# Tuning a minibinder against a folate pathway pyrophosphokinase

This site asks a binder to handle two kinds of chemistry at once. Tryptophan, leucine and isoleucine side chains offer nonpolar surface, while nearby arginines and aspartates are costly to strip of water unless they find suitable partners. The target is 2-amino-4-hydroxy-6-hydroxymethyldihydropteridine pyrophosphokinase from Roseobacteraceae, and the design is a 67-residue minibinder. All structures and binding effects described here are computed rather than measured.

Target sequence: MLLFALGGNSDFGGESPNLVVQRAISALRCSEIGGSWRSSCLYRTPAFPAGSGADFANAVVICEAPEVNAEAALAIANGIEAEFGRTRAERWGARTLDIDLIAAGPAGGQVAPDLGVAQQWRDLPMDAQLITTPQTLILPHPRVTDRSFVLVPLVEVAPDWIDPLSGQSACALLAARPAQERASVVPW

Starting binder: MSDEEEFAEYMRFLARILGSDPDRLESPHMTLYYDPETDRVILKTPLGEERYTLEEFLRRHRRAGQL

The predicted pose of the binder on its target:
Amino acid sequence: MLLFALGGNSDFGGESPNLVVQRAISALRCSEIGGSWRSSCLYRTPAFPAGSGADFANAVVICEAPEVNAEAALAIANGIEAEFGRTRAERWGARTLDIDLIAAGPAGGQVAPDLGVAQQWRDLPMDAQLITTPQTLILPHPRVTDRSFVLVPLVEVAPDWIDPLSGQSACALLAARPAQERASVVPW
Amino acid sequence: MSDEEEFAEYMRFLARILGSDPDRLESPHMTLYYDPETDRVILKTPLGEERYTLEEFLRRHRRAGQL
Repeated sequence: MLLFALGGNSDFGGESPNLVVQRAISALRCSEIGGSWRSSCLYRTPAFPAGSGADFANAVVICEAPEVNAEAALAIANGIEAEFGRTRAERWGARTLDIDLIAAGPAGGQVAPDLGVAQQWRDLPMDAQLITTPQTLILPHPRVTDRSFVLVPLVEVAPDWIDPLSGQSACALLAARPAQERASVVPW
Repeated sequence: MSDEEEFAEYMRFLARILGSDPDRLESPHMTLYYDPETDRVILKTPLGEERYTLEEFLRRHRRAGQL
């Protein structure tokens, strides 16, 4: 199993963010990852902080029986991101496309590189999290428990996924988010 | 845009979020600044201290931004 979260808030090639995310999903489905795919609906969420940019399009996709491991799958996803980002003069704070690997392995329960390191990343204070990016594969994604724009589409397609660090289901993780944050994630 | 200009924009964005000086970000668990003596960006967090060239830092952080 592979769980990916996709997001973007900038046009690419004359297409709006929702269409860019749909094209990225199609690229994943046609990639060397293989397997069988399920996709959430597209969702719209505001950029943070308020007024910092256009609304994001967000989705979650699941691959069952992938033909590659998590590291190879992430490398393929990074190649797709780069393809969508190469044609734009970057403004940091605006994103044509992000693809994050949320979970991998049997039932999406793989921990990488190990429990201690994965927990360390999960437990980073918010100020440190704003500017730190893992240089190795960290599974589950450290921020999955804090992001309604991931959890809402994730619950649509895998409500019973268990976060191996907390032992909580995707449903339980979403229910723990502030009500206003959950409500800001609306169908596109 | 040069790497220096891009880094300065990144620092200003984070400074607005953190309520900090855009030349040297200080918050309870993070310090970020450019050190002209070593020609390196210095990042201090609970994970430790990291040092980058401007190019390395921007390459690693160009994908940050949705909380």

Each variant makes a mutation in the binder and is compared with the running best from which it is built.

## His61→Arg

Binder His61, in the second helix, rests against target Ile131 and hydrogen bonds to its backbone. With arginine here, predicted affinity is essentially unchanged, and the starting design remains the running best.

Arg61 only grazes target Trp92 and Arg95, while binder Arg62 gains a backbone hydrogen bond to that arginine. The gain may offset the lost histidine contacts.

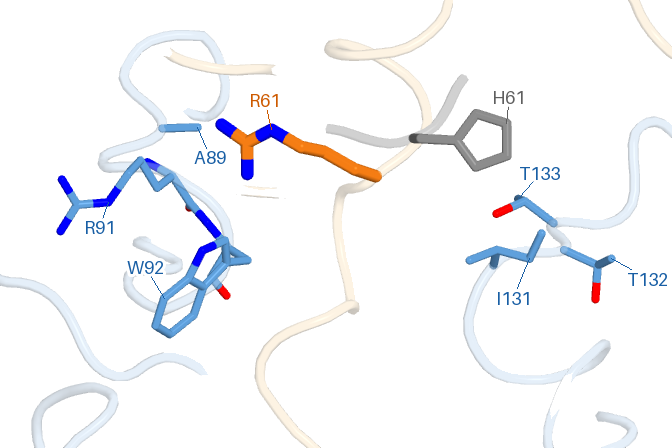
His61→Arg, with the old side chain gray, the new one orange, and target residues including Trp92 and Ile131 blue. Dashes in these pictures mark polar contacts in a single prediction; only those that persist from model to model count as bonds in the text.

## Arg63→Asn

At the end of the second helix, binder Arg63 makes marginal contact with target Arg95 and Asp98. Asparagine is predicted to stabilize the complex and is carried forward.

Asn63 itself just brushes target Arg86, but the pose shifts. Binder Glu6 meets target Trp92, binder Gln66 trades a hydrogen bond to target Thr45 for a backbone bond to Asp98, and binder Leu67 moves from target Phe48 to Asp100. Removing a positive charge near target arginines plausibly lets the tail settle better.

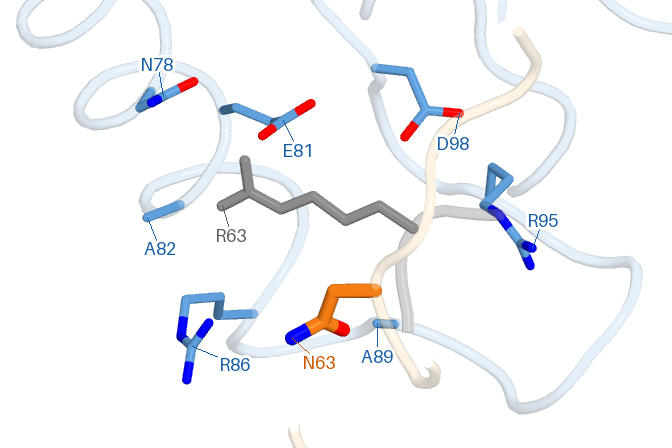
Arg63→Asn with target Arg86, Arg95 and Asp98.

## Gly65→Arg

Binder Gly65 lies in the C-terminal tail, lightly touching target Arg95 and Asp98. Predicted affinity falls with arginine, so the mutation is dropped.

Arg65 forms a salt bridge with target Asp100, but binder Leu67 loses that aspartate, binder Gln66 loses its backbone bond to target Asp98, and binder Ile17 leaves target Phe48. Fitting in the long side chain seems to cost more than the ion pair returns.

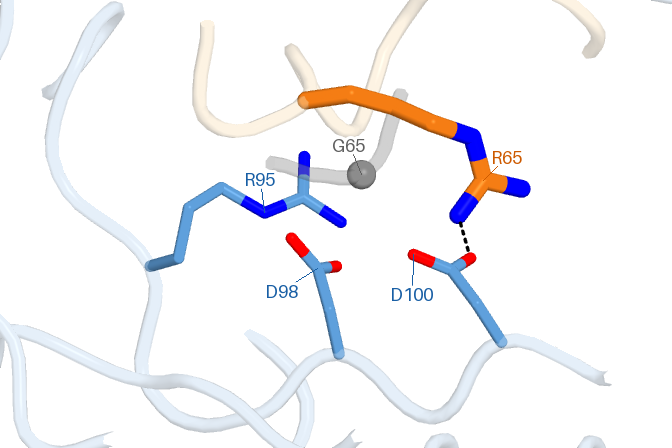
Gly65→Arg beside target Arg95, Asp98 and Asp100.

## Gln66→Arg

In the tail, binder Gln66 lies against target Phe56 and Phe149, hydrogen bonds to Asn58, and makes a backbone bond to Asp98. The arginine variant is predicted to bind about equally well and is not kept.

Arg66 lacks those hydrogen bonds but still contacts the target rings and Asp98. Its long methylene stretch probably fills the space much as glutamine does.

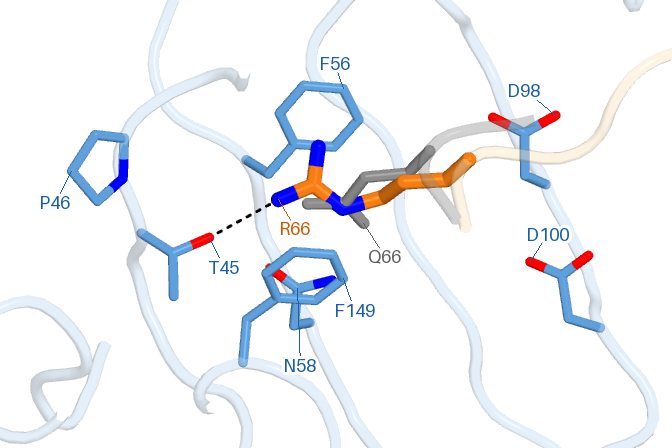
Gln66→Arg among target Phe56, Asn58, Asp98 and Phe149.

## Leu58→Met

From the second helix, binder Leu58 only just reaches target Trp92. Methionine leaves predicted affinity about level, and leucine stays.

Met58 sits more fully against the indole, while binder Ile17 loses contact with target Phe48. These changes may simply cancel.

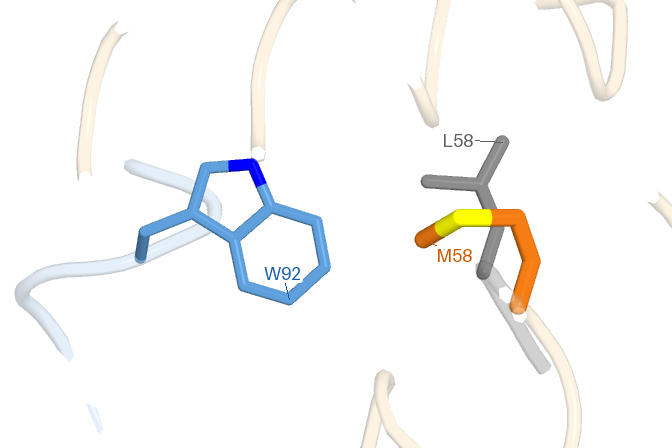
Leu58→Met next to target Trp92.

## Gly65→Ser

Binder Gly65 still has only glancing contact with target Arg95 and Asp98. Predicted affinity rises with serine, and this variant becomes the running best.

Ser65 nestles against target Asp98 and hydrogen bonds to Asp100, and binder Leu67 adds a backbone bond to target Arg147. Arginine reaches Asp100 too, so the likely difference is size: a small hydroxyl can engage the carboxylate without displacing neighboring residues.

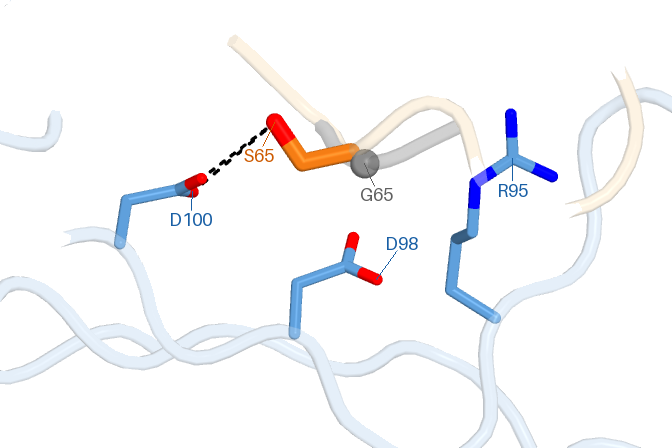
Gly65→Ser with target Arg95, Asp98 and Asp100.

## Leu43→Val

Binder Leu43, on the third strand, contacts target Ile131. Shortening it to valine is predicted to stabilize the complex, and the mutation is retained.

Val43 keeps that contact while its surroundings adjust. Binder Thr45 gains contact with target Ile131 as binder Tyr10 and Phe57 lose it. The tyrosine now hydrogen bonds to the backbone of target Leu130, and binder Met30 meets target Ala128. The smaller side chain may let this target helix seat more comfortably.

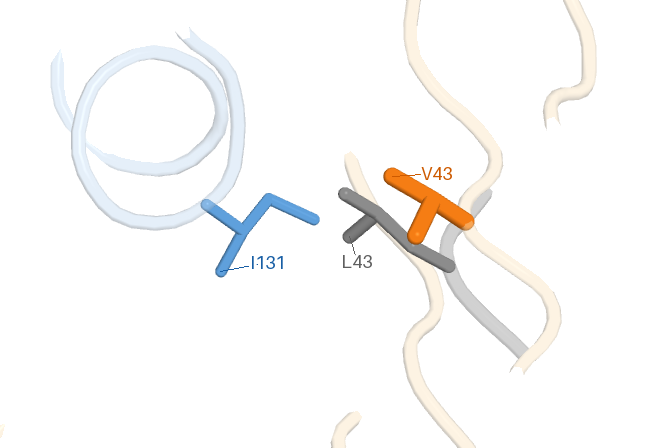
Leu43→Val beside target Ile131.

## Ser27→Lys

On the first strand, binder Ser27 touches and hydrogen bonds to target Asp127. Lysine is predicted to destabilize the complex severely and is rejected.

Lys27 still touches the aspartate, but forms neither a hydrogen bond nor a salt bridge. Binder Thr45, Ser65 and Leu67 also lose contacts. Opposite charge apparently cannot replace a short, well-placed hydroxyl.

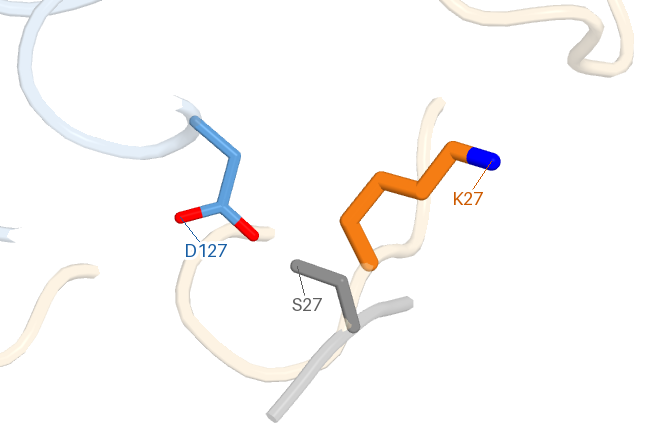
Ser27→Lys next to target Asp127.

## Leu18→Asp

Binder Leu18, in the first helix, leans on target Leu130. Predicted affinity falls sharply with aspartate, so the running best stands.

Asp18 finds no lasting partner, and the tail rearranges, with binder Leu67 leaving target Asp100 and His141 for Leu130. A carboxylate is a poor match for a leucine surface, and repulsion from nearby target Asp127 may add to the penalty.

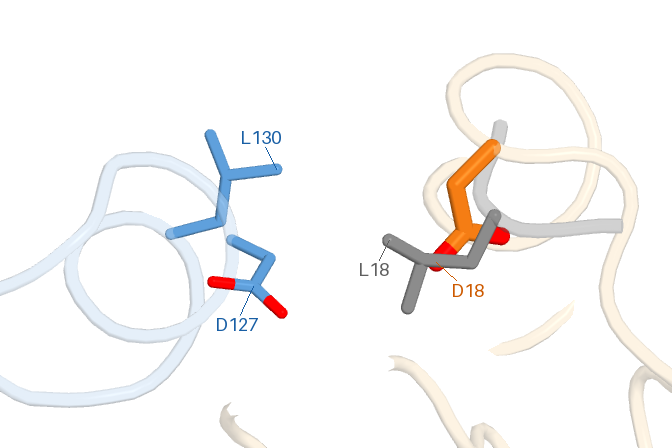
Leu18→Asp with target Asp127 and Leu130.

## Asn63→Arg

Binder Asn63 skims target Arg86 and Arg95, and this mutation restores the starting residue. The reversal is predicted to destabilize the complex, so asparagine stays.

Arg63 hydrogen bonds to target Asn78 and pairs with Glu81, but also presses its charge close to target Arg86. Binder Tyr10 and Leu67 lose hydrogen bonds to the target. Arginine now trails asparagine in two backgrounds, which suggests that repulsion and disturbed contacts outweigh its new partners.

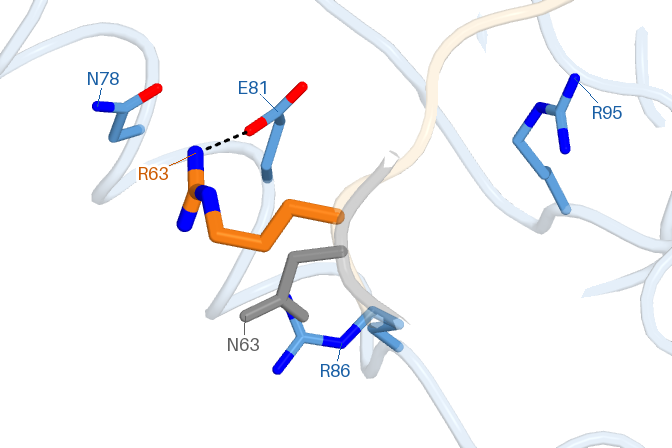
Asn63→Arg among target Asn78, Glu81, Arg86 and Arg95.

## Leu47→Ser

From a loop, binder Leu47 covers target Gln120, Trp121 and Leu124. Serine brings a large fall in predicted affinity and is discarded.

Ser47 has no persistent target contact, and binder Thr45 and Pro46 lose their contacts with target Thr132 and Leu124, respectively. The leucine probably acts as a hydrophobic anchor for the whole loop.

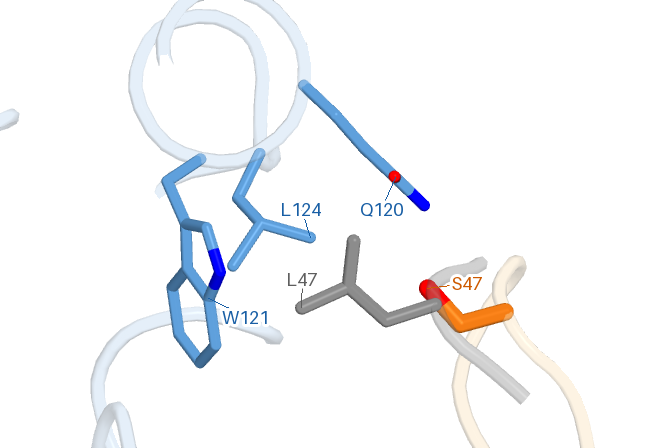
Leu47→Ser with target Gln120, Trp121 and Leu124.

## Leu67→Ala

The binder's terminal Leu67 sits among target Asp100, His141, Arg147 and Phe149, with a backbone hydrogen bond to the arginine. Trimming it to alanine is predicted to destabilize the complex, and leucine is retained.

Ala67 scarcely reaches target Phe149. Binder Gln66 takes over the backbone bond to target Arg147, so the loss most likely comes from the space left unfilled by the side chain.

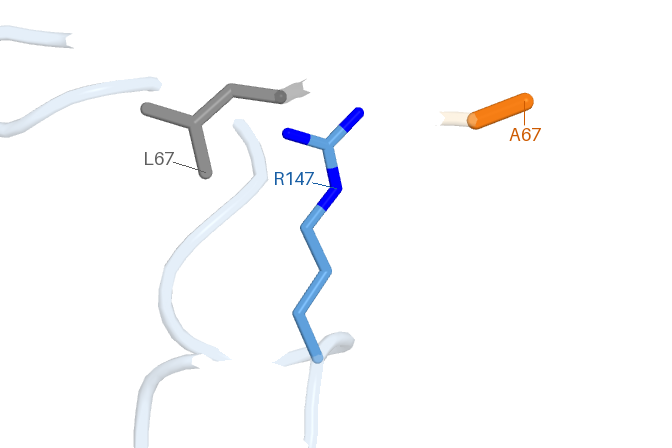
Leu67→Ala near target Arg147, with the old binder superimposed on the new pose.

## Gln66→Gly

Binder Gln66 contacts target Phe56 and Phe149 and hydrogen bonds with Asn58 and Asp98. When its side chain is removed, predicted affinity falls, and the variant is set aside.

Gly66 makes only faint contact with target Arg95 and Asp98, and the binder residues on either side lose packing. Since arginine is tolerated without the hydrogen bonds, reaching the aromatic rings looks like the more important job. Glycine may also make the tail too flexible.

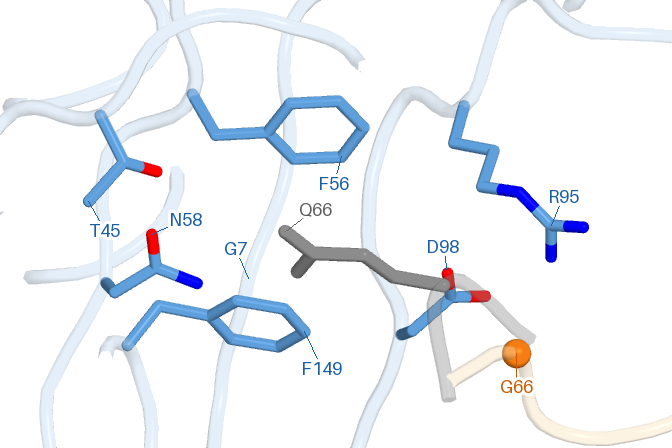
Gln66→Gly with target Phe56, Asn58, Arg95, Asp98 and Phe149.

## Asn63→Tyr

Binder Asn63 remains at the fringe of target Arg86 and Arg95. Tyrosine makes no appreciable difference to predicted affinity and is not adopted.

Tyr63 merely brushes target Arg86. That a large neutral residue is tolerated suggests that arginine's problem here is charge more than bulk.

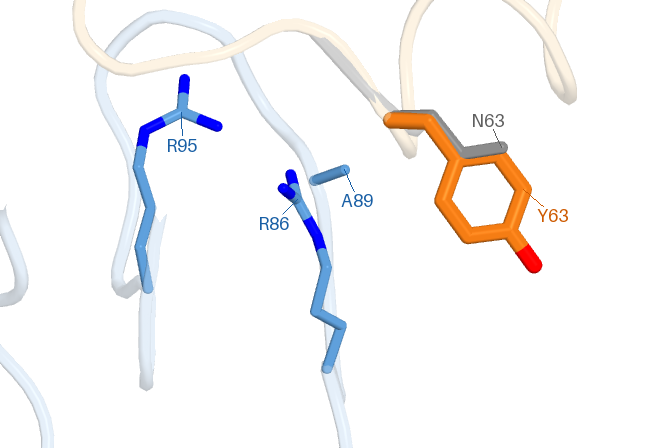
Asn63→Tyr near target Arg86, Ala89 and Arg95.

## Leu18→Phe

Here binder Leu18, the partner of target Leu130, is exchanged for an aromatic residue. The mutation is predicted to destabilize the complex strongly and is not carried forward.

Phe18 touches target Asp127 as well as Leu130, so the contacts alone do not explain the result. The rigid ring may fit poorly. Taken with the aspartate variant, this suggests that the position needs leucine's shape as well as its nonpolar character.

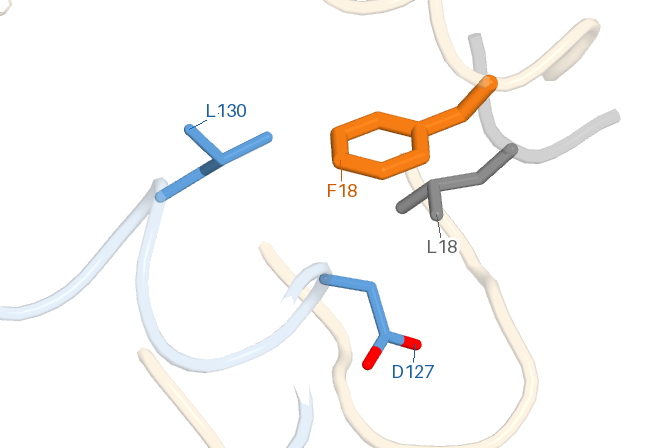
Leu18→Phe beside target Asp127 and Leu130.

## His61→Gln

In the running best, binder His61 hydrogen bonds to the backbone of target Ile131. With glutamine, predicted affinity rises, giving a new running best.

Gln61 gives up that bond and lies against target Trp92. Binder Arg62 joins it there, binder Glu6 gains a backbone hydrogen bond to the same tryptophan, and binder Phe13 reaches target Gly93. Closer enclosure of this loop is the likely benefit, whereas arginine at this position, in the starting background, only grazes the tryptophan.

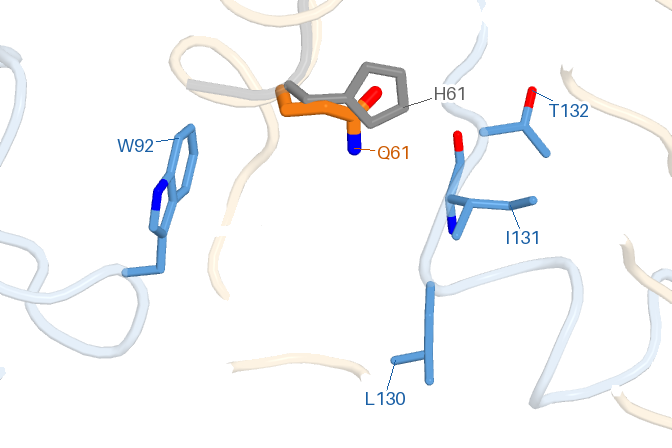
His61→Gln with target Trp92, Leu130, Ile131 and Thr132.

## Tyr10→Arg

Binder Tyr10, in the first helix, contacts target Trp92 and hydrogen bonds to the backbone of Leu130. Predicted affinity holds roughly steady with arginine, so tyrosine stays.

Arg10 keeps the tryptophan contact without the hydrogen bond. Binder Glu6 and Phe13 lose contacts on that target loop, while binder Leu18 gains target Asp127. A guanidinium group can interact favorably with an indole, which may offset the losses.

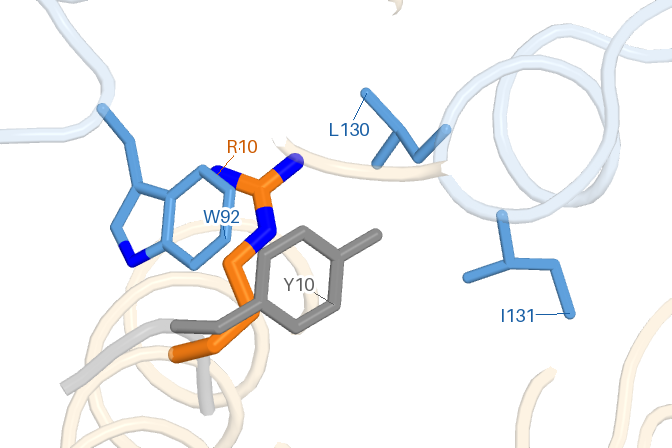
Tyr10→Arg near target Trp92, Leu130 and Ile131.

## Thr45→Asp

Binder Thr45 sits in a loop against target Ala128, Ile131 and Thr132. Aspartate is predicted to destabilize the complex and is dropped.

Asp45 hydrogen bonds to target Thr132 but gives up the threonine's packing, while binder Gln61 gains a bond to the backbone of target Ile131. The new bonds probably do not repay the cost of placing a charge against a largely nonpolar patch.

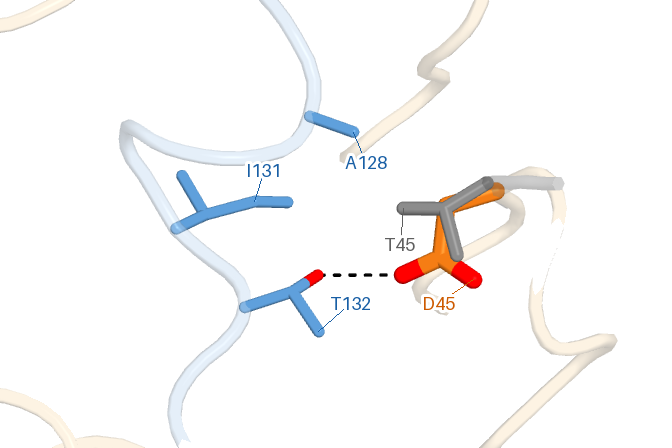
Thr45→Asp with target Ala128, Ile131 and Thr132.

## The final design: Leu43→Val/His61→Gln/Arg63→Asn/Gly65→Ser

The best design overall carries these four mutations. It is predicted to bind far better than the start, and its interface is modelled with confidence.

Final binder: MSDEEEFAEYMRFLARILGSDPDRLESPHMTLYYDPETDRVIVKTPLGEERYTLEEFLRRQRNASQL

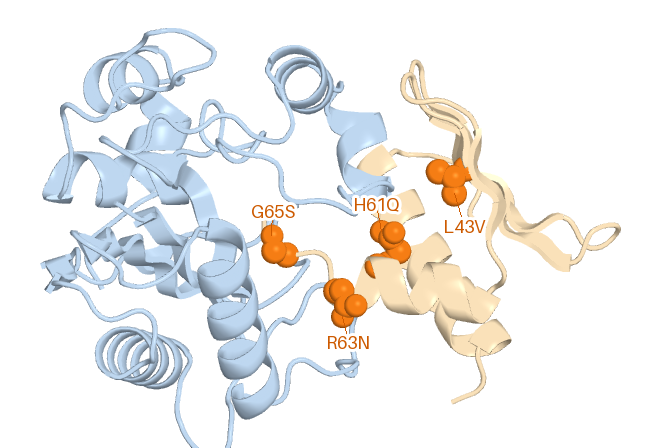
The final complex, with the target pale blue, the binder pale orange, and side chains that differ from the start as orange spheres.

## What this target wants from a binder

Along the target stretch from Gln120 to Thr132, the predictions favor closely fitted, uncharged side chains. Binder Leu18, Ser27 and Leu47 are the most sensitive positions tested: keep leucines on the nonpolar patches and a small hydrogen bond donor facing target Asp127. Around target Ile131, valine is preferred to leucine at binder position 43, and threonine to aspartate at 45.

In the binder's tail, the models favor serine at 65 for target Asp100, a side chain at 66 long enough to reach target Phe56 and Phe149, and leucine's bulk at 67. Binder position 63 does best when neutral. Target Trp92 is best served by glutamine at binder position 61, with some latitude at 10 and 58.

The predictions argue against extra bulk at binder positions 18, 27 and 65, against carboxylates on nonpolar patches, and against shortening the anchors at 47, 66 and 67. They also favor judging a new salt bridge by what it displaces, since the arginines at 63 and 65 each form one and still lower predicted affinity.